The target was a SAM domain-containing protein from Pleosporales.

Target sequence: MSFRALPQSADRKTLFAKLGLNDQVHRLMLEEAARSRDRLSIDPQNLTPHAKSNARVAQPYKWDQLSEMAKYSAQKDLAKYASEYTKPYYEQGWWTNGDNEENWVARWYLWHSFRYRDNRDNRGQVCE

Starting nanobody, numbered sequentially along the chain: QVQLQQSGGGLVQAGGSLRLSCAASGRTSSRIAVGWFRQAPGKEREFVGGISLRTDYTTYADSVRGRFTISRDDAKATVYLQMNSLKPEDTAVYYCATGGYGLMGNLEEAYDIWGQGTQVTVSS

All structures and binding outcomes here were computed, not measured.

## Variant 1: position 30

S30N, in the binder's CDR1 loop, was predicted to be neutral. Serine only grazed target Thr96, and asparagine, another small polar residue, did the same. The starting design remained the baseline.

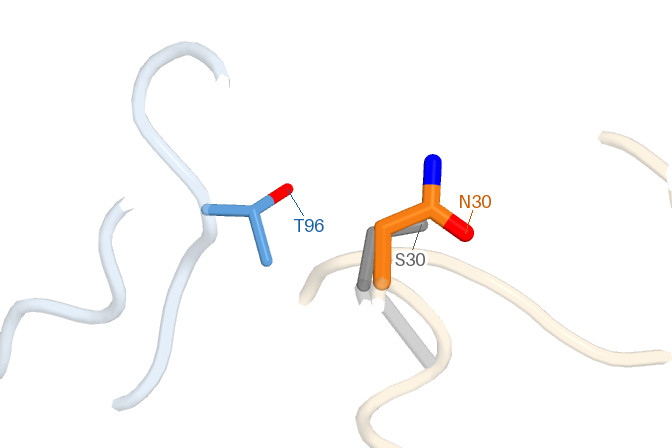
S30N beside target Thr96, with the old side chain in gray, the new one in orange and the target in blue. Each close-up shows one of several predicted models, with close polar atoms joined by dashes; the text counts only contacts that most of the models share.

## Variant 2: positions 57 and 100

Y57L+G100F was predicted to diminish binding sharply. In the baseline, CDR2's Tyr57 lay against target Lys87, Pro88 and Glu91, while CDR3's Gly100 shared a backbone hydrogen bond with target Thr96. The variant could not be placed reliably, so the lost ring, the added bulk or both might have been responsible.

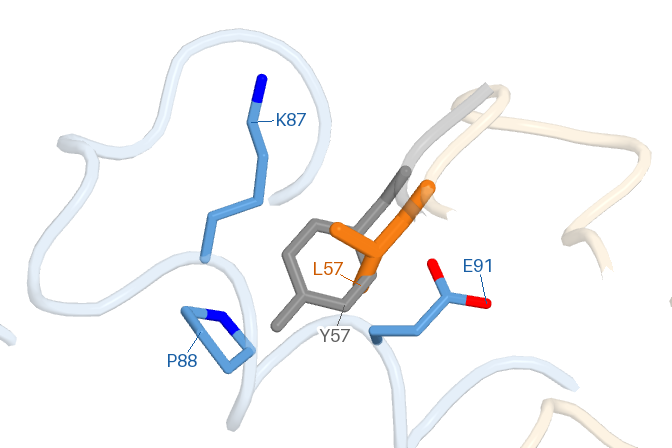
Y57L with target Lys87, Pro88 and Glu91.

## Variant 3: positions 57 and 101

Y57F+Y101N was far inferior by the score, and its binding geometry was uncertain. Binder position 57 lost only a hydroxyl, whereas position 101 lost the ring that had rested on target Phe3 and Trp95. That made Y101N the likelier cause, although neither replacement was tested alone.

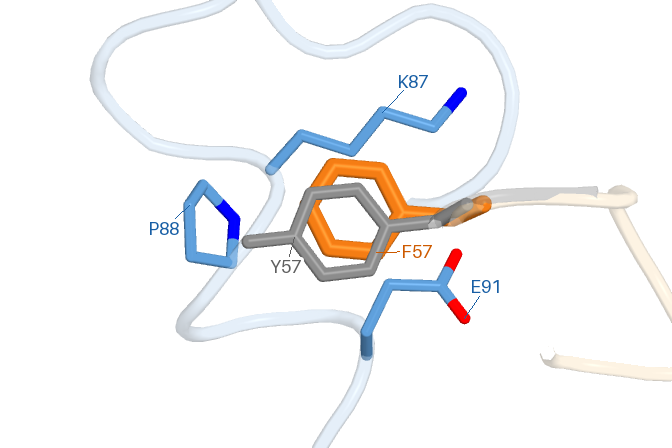
Y57F beside target Lys87, Pro88 and Glu91.

## Variant 4: positions 52 and 54

The CDR2 pair S52R+R54N was predicted to be strongly deleterious. Binder Ser52 had hydrogen-bonded to target Glu91, and Arg54 had leaned on target Trp94 while forming a salt bridge with Glu101. No dependable complex emerged. A long arginine may not have fitted where serine sat, but this pair could not separate the two effects.

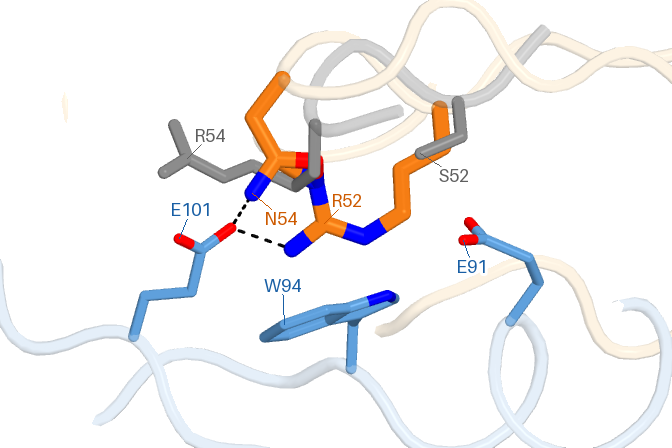
S52R+R54N with target Glu91, Trp94 and Glu101.

## Variant 5: positions 54 and 103

R54E+L103S was predicted to diminish binding greatly, leaving no convincing arrangement of the two proteins. Glutamate at binder position 54 would have faced target Glu101, plausibly turning attraction into repulsion. Binder Leu103 had bonded to target Glu91 through their backbones, so the cost of changing its side chain was unclear.

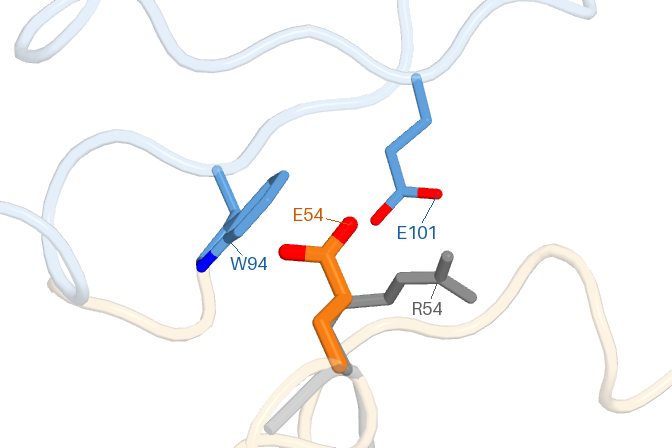
R54E near target Trp94 and Glu101, with the variant overlaid on the baseline pose.

## Variant 6: position 32

By the score, I32L was inferior to the baseline. Ile32 in CDR1 had nestled against target Trp94 and Glu101, and with leucine the binder had no well-defined placement. The two side chains differ in branching rather than size, suggesting that shape mattered here.

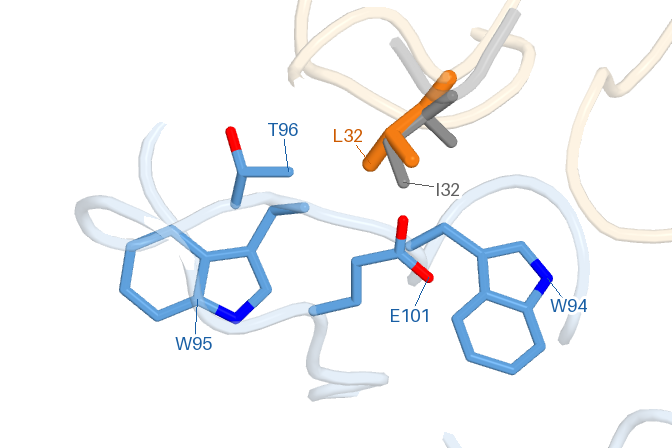
I32L with target Trp94, Trp95, Thr96 and Glu101.

## Variant 7: position 54

For R54K, the predicted effect was neutral. Lysine preserved both the contact with target Trp94 and the salt bridge to Glu101, as one might expect of another long, positive side chain. Binder Thr55 also reached target Lys80, but the baseline stayed unchanged.

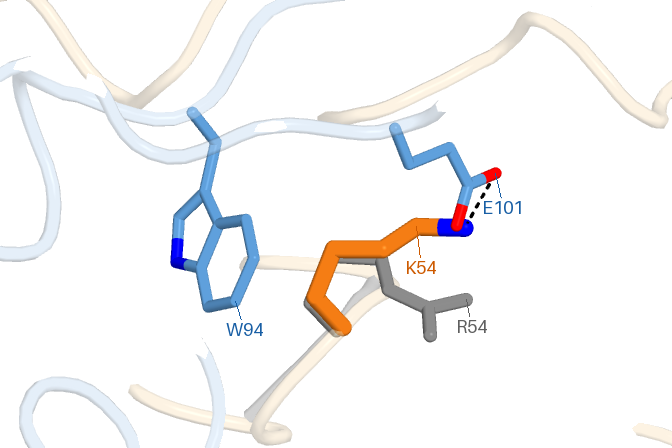
R54K beside target Trp94 and Glu101.

## Variant 8: positions 52 and 100

S52N+G100Q was predicted to be deleterious. Both replacements enlarged small binder residues that made hydrogen bonds, Ser52 to target Glu91 and Gly100 to the backbone of target Thr96. Without a trustworthy model of the complex, neither could be singled out.

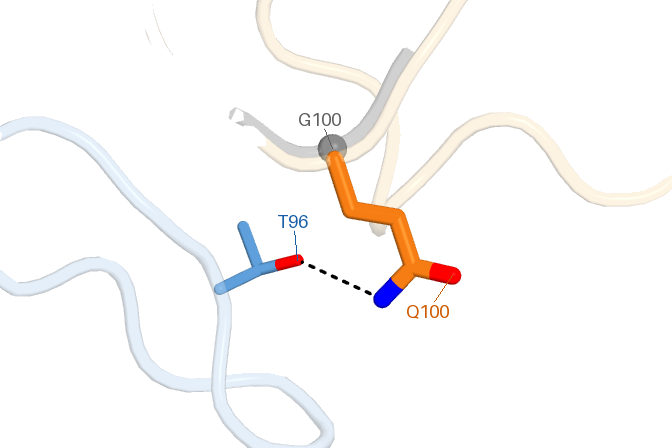
G100Q beside target Thr96.

## Variant 9: position 55

T55Y was markedly inferior by the score. Thr55 in CDR2 had hydrogen-bonded to target Glu91 while fitting against it and Trp94. The variant found no reliable position, perhaps because tyrosine's ring crowded this spot and carried the hydroxyl too far out.

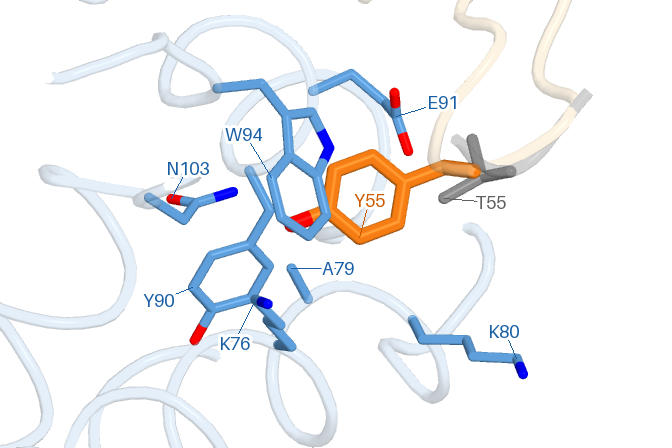
T55Y overlaid on the baseline pose, among target residues including Lys80, Tyr90, Glu91 and Trp94.

## Variant 10: position 54

On its own, R54N was predicted to boost binding, and it became the new baseline. Asparagine still touched target Trp94 and Glu101, with a hydrogen bond to Glu101 in place of the salt bridge. These contacts did not clearly explain the gain. The result did suggest that a positive charge was dispensable here, and that S52R had been the problem in variant 4.

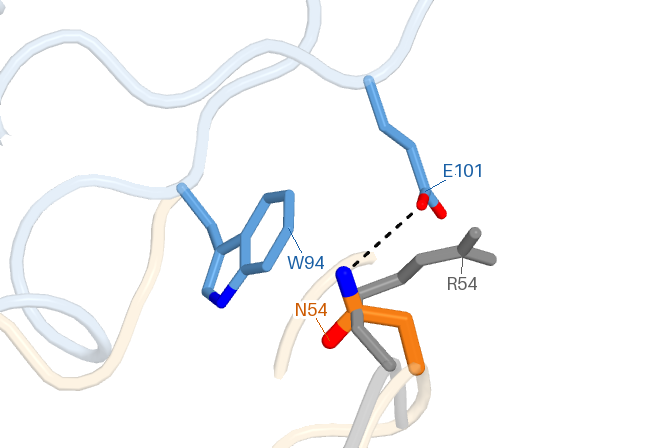
R54N with target Trp94 and Glu101.

## Variant 11: positions 32 and 104

I32F+M104W was predicted to be highly beneficial, and both replacements joined Asn54 in the baseline. Binder Ile32 had by now been touching target Trp94, Trp95 and Glu101, and phenylalanine added Thr96. In CDR3, Met104 had met target Phe3 and Gln92. Tryptophan kept both, extended to target Met1 and Lys18, and hydrogen-bonded to the Gln92 backbone.

Three hydrogen bonds disappeared: the backbone-mediated ones from binder Ser30 and Gly100 to target Thr96, and the one from Asn54 to target Glu101. Broader aromatic packing apparently outweighed them, though each ring's share was unknown.

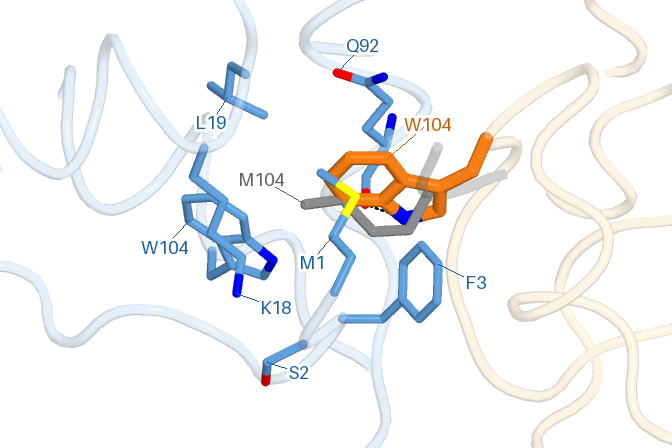
M104W among target Met1, Ser2, Phe3, Lys18, Leu19, Gln92 and the target's own Trp104.

## Variant 12: positions 55 and 104

T55H+W104S was predicted to diminish binding severely, and no credible complex was modelled. Histidine put a ring where binder Thr55 had touched target Lys80 and bonded to Glu91. Serine removed the indole that had spanned target Met1, Phe3, Lys18 and Gln92. Either change could have been costly.

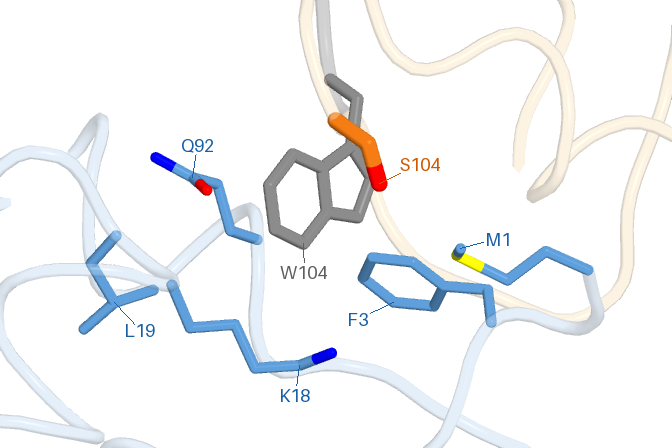
W104S with target Met1, Phe3, Lys18, Leu19 and Gln92.

## Variant 13: position 30

The single replacement S30Y was far inferior by the score. In this baseline, binder Ser30 hydrogen-bonded to target Thr96, whereas tyrosine made no consistent contact. Since asparagine had been tolerated earlier, the site seemed to prefer a small polar residue, although one lost bond might not explain so large a drop.

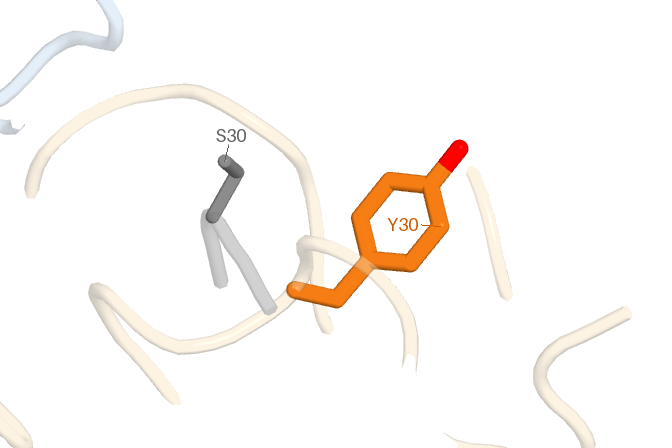
S30Y with the baseline binder overlaid on the variant's pose, and no target residue near enough to draw.

## Variant 14: positions 32 and 100

F32L+G100P was predicted to be deleterious. Leucine reached the same target residues as phenylalanine, proline merely brushed target Trp94, Trp95 and Thr96, and binder Asn54 regained its hydrogen bond to target Glu101. The contacts offered no obvious explanation, though leucine may have covered this patch less well than a flat ring.

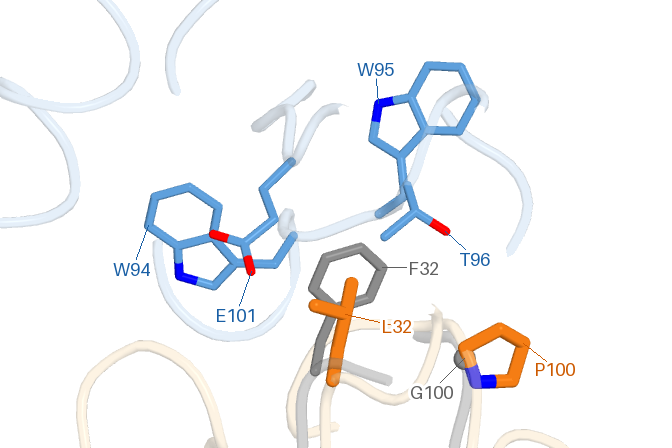
F32L+G100P with target Trp94, Trp95, Thr96 and Glu101.

## Variant 15: positions 101 and 104

With Y101F+W104R, predicted binding diminished greatly. Binder Phe101 still rested on target Phe3, as tyrosine had. Arg104 kept target Phe3 and Gln92, hydrogen-bonding to the latter, but lost Met1, Lys18 and tryptophan's bond to the Gln92 backbone. That pointed toward the missing indole, without isolating it.

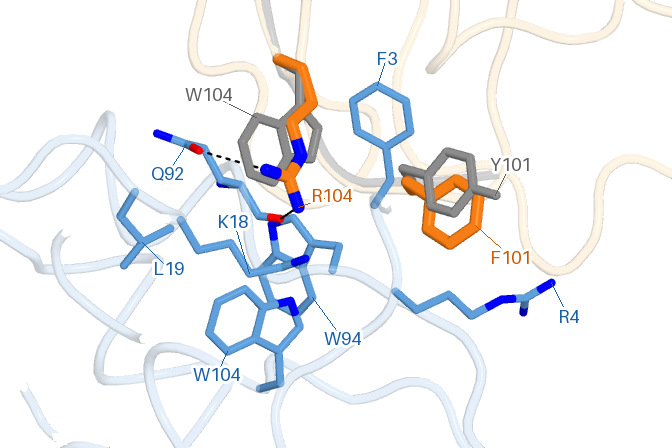
Y101F+W104R among target residues including Phe3, Lys18, Gln92 and Trp94.

## Variant 16: positions 54 and 100

N54R+G100P was superior by the score and became the baseline. Binder Asn54 had been left touching only target Trp94, and arginine kept that contact while restoring the salt bridge to Glu101. Glycine at position 100 had skimmed target Trp94, and proline lightly touched both Trp94 and Trp95.

Proline might have stiffened CDR3 at little cost, since glycine's backbone hydrogen bond was already gone. The salt bridge might also have helped, but asparagine had outperformed arginine in variant 10, so any such advantage would have depended on the surrounding residues.

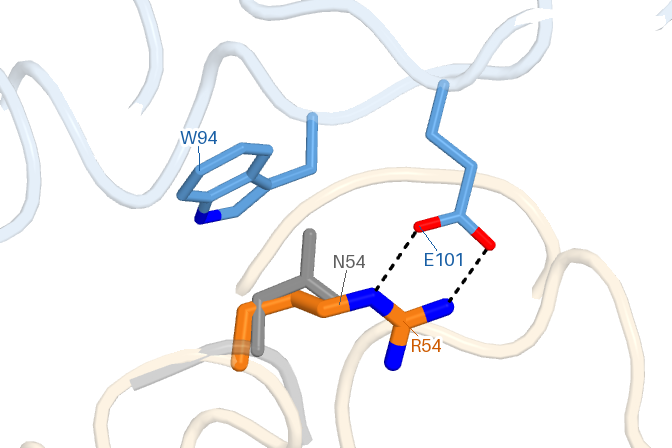
N54R beside target Trp94 and Glu101.

## The resulting design

Variant 16 was the best overall, far superior to the start by the score and with a confidently predicted interface. It carried I32F+G100P+M104W, with position 54 back at its original arginine.

Final sequence: QVQLQQSGGGLVQAGGSLRLSCAASGRTSSRFAVGWFRQAPGKEREFVGGISLRTDYTTYADSVRGRFTISRDDAKATVYLQMNSLKPEDTAVYYCATGPYGLWGNLEEAYDIWGQGTQVTVSS

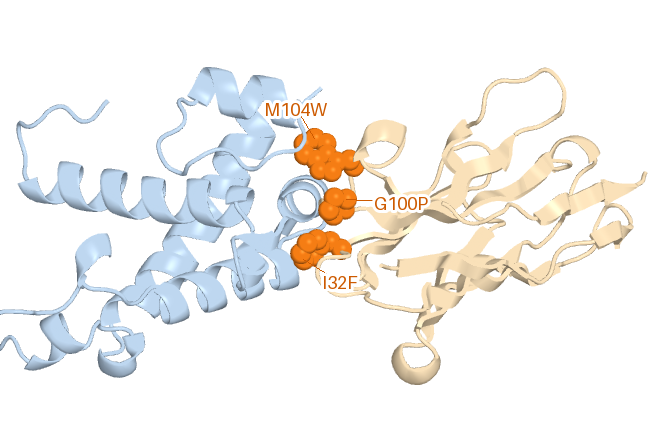
The whole complex, with the target in pale blue, the binder in pale orange and the I32F+G100P+M104W side chains as orange spheres.

## What the target wanted

The predictions favored two aromatic binder residues, introduced together: Phe32 against the target's strand residues Trp94, Trp95 and Glu101, and Trp104 across target Met1, Phe3, Lys18 and Gln92. Binder Tyr101, Leu107, Glu109 and Ala110 gathered around target Phe3, while Gly102 and Leu103 made backbone hydrogen bonds to target Trp94 and Glu91, respectively.

In CDR2, they favored the small hydroxyl-bearing Ser52 and Thr55 as partners for target Glu91, with Tyr57 lying along the same helix. Binder position 54 suited a partner for target Glu101, whether arginine, lysine or asparagine, depending on context. Position 100 accepted glycine or, alongside the two aromatics, proline.

The predictions argued against tyrosine at binder positions 30 and 55, and leucine at 32. Less certainly, because the evidence came from paired replacements, they also disfavored larger residues at 52, a negative charge at 54, phenylalanine or glutamine at 100, and loss of the ring at 57, 101 or 104.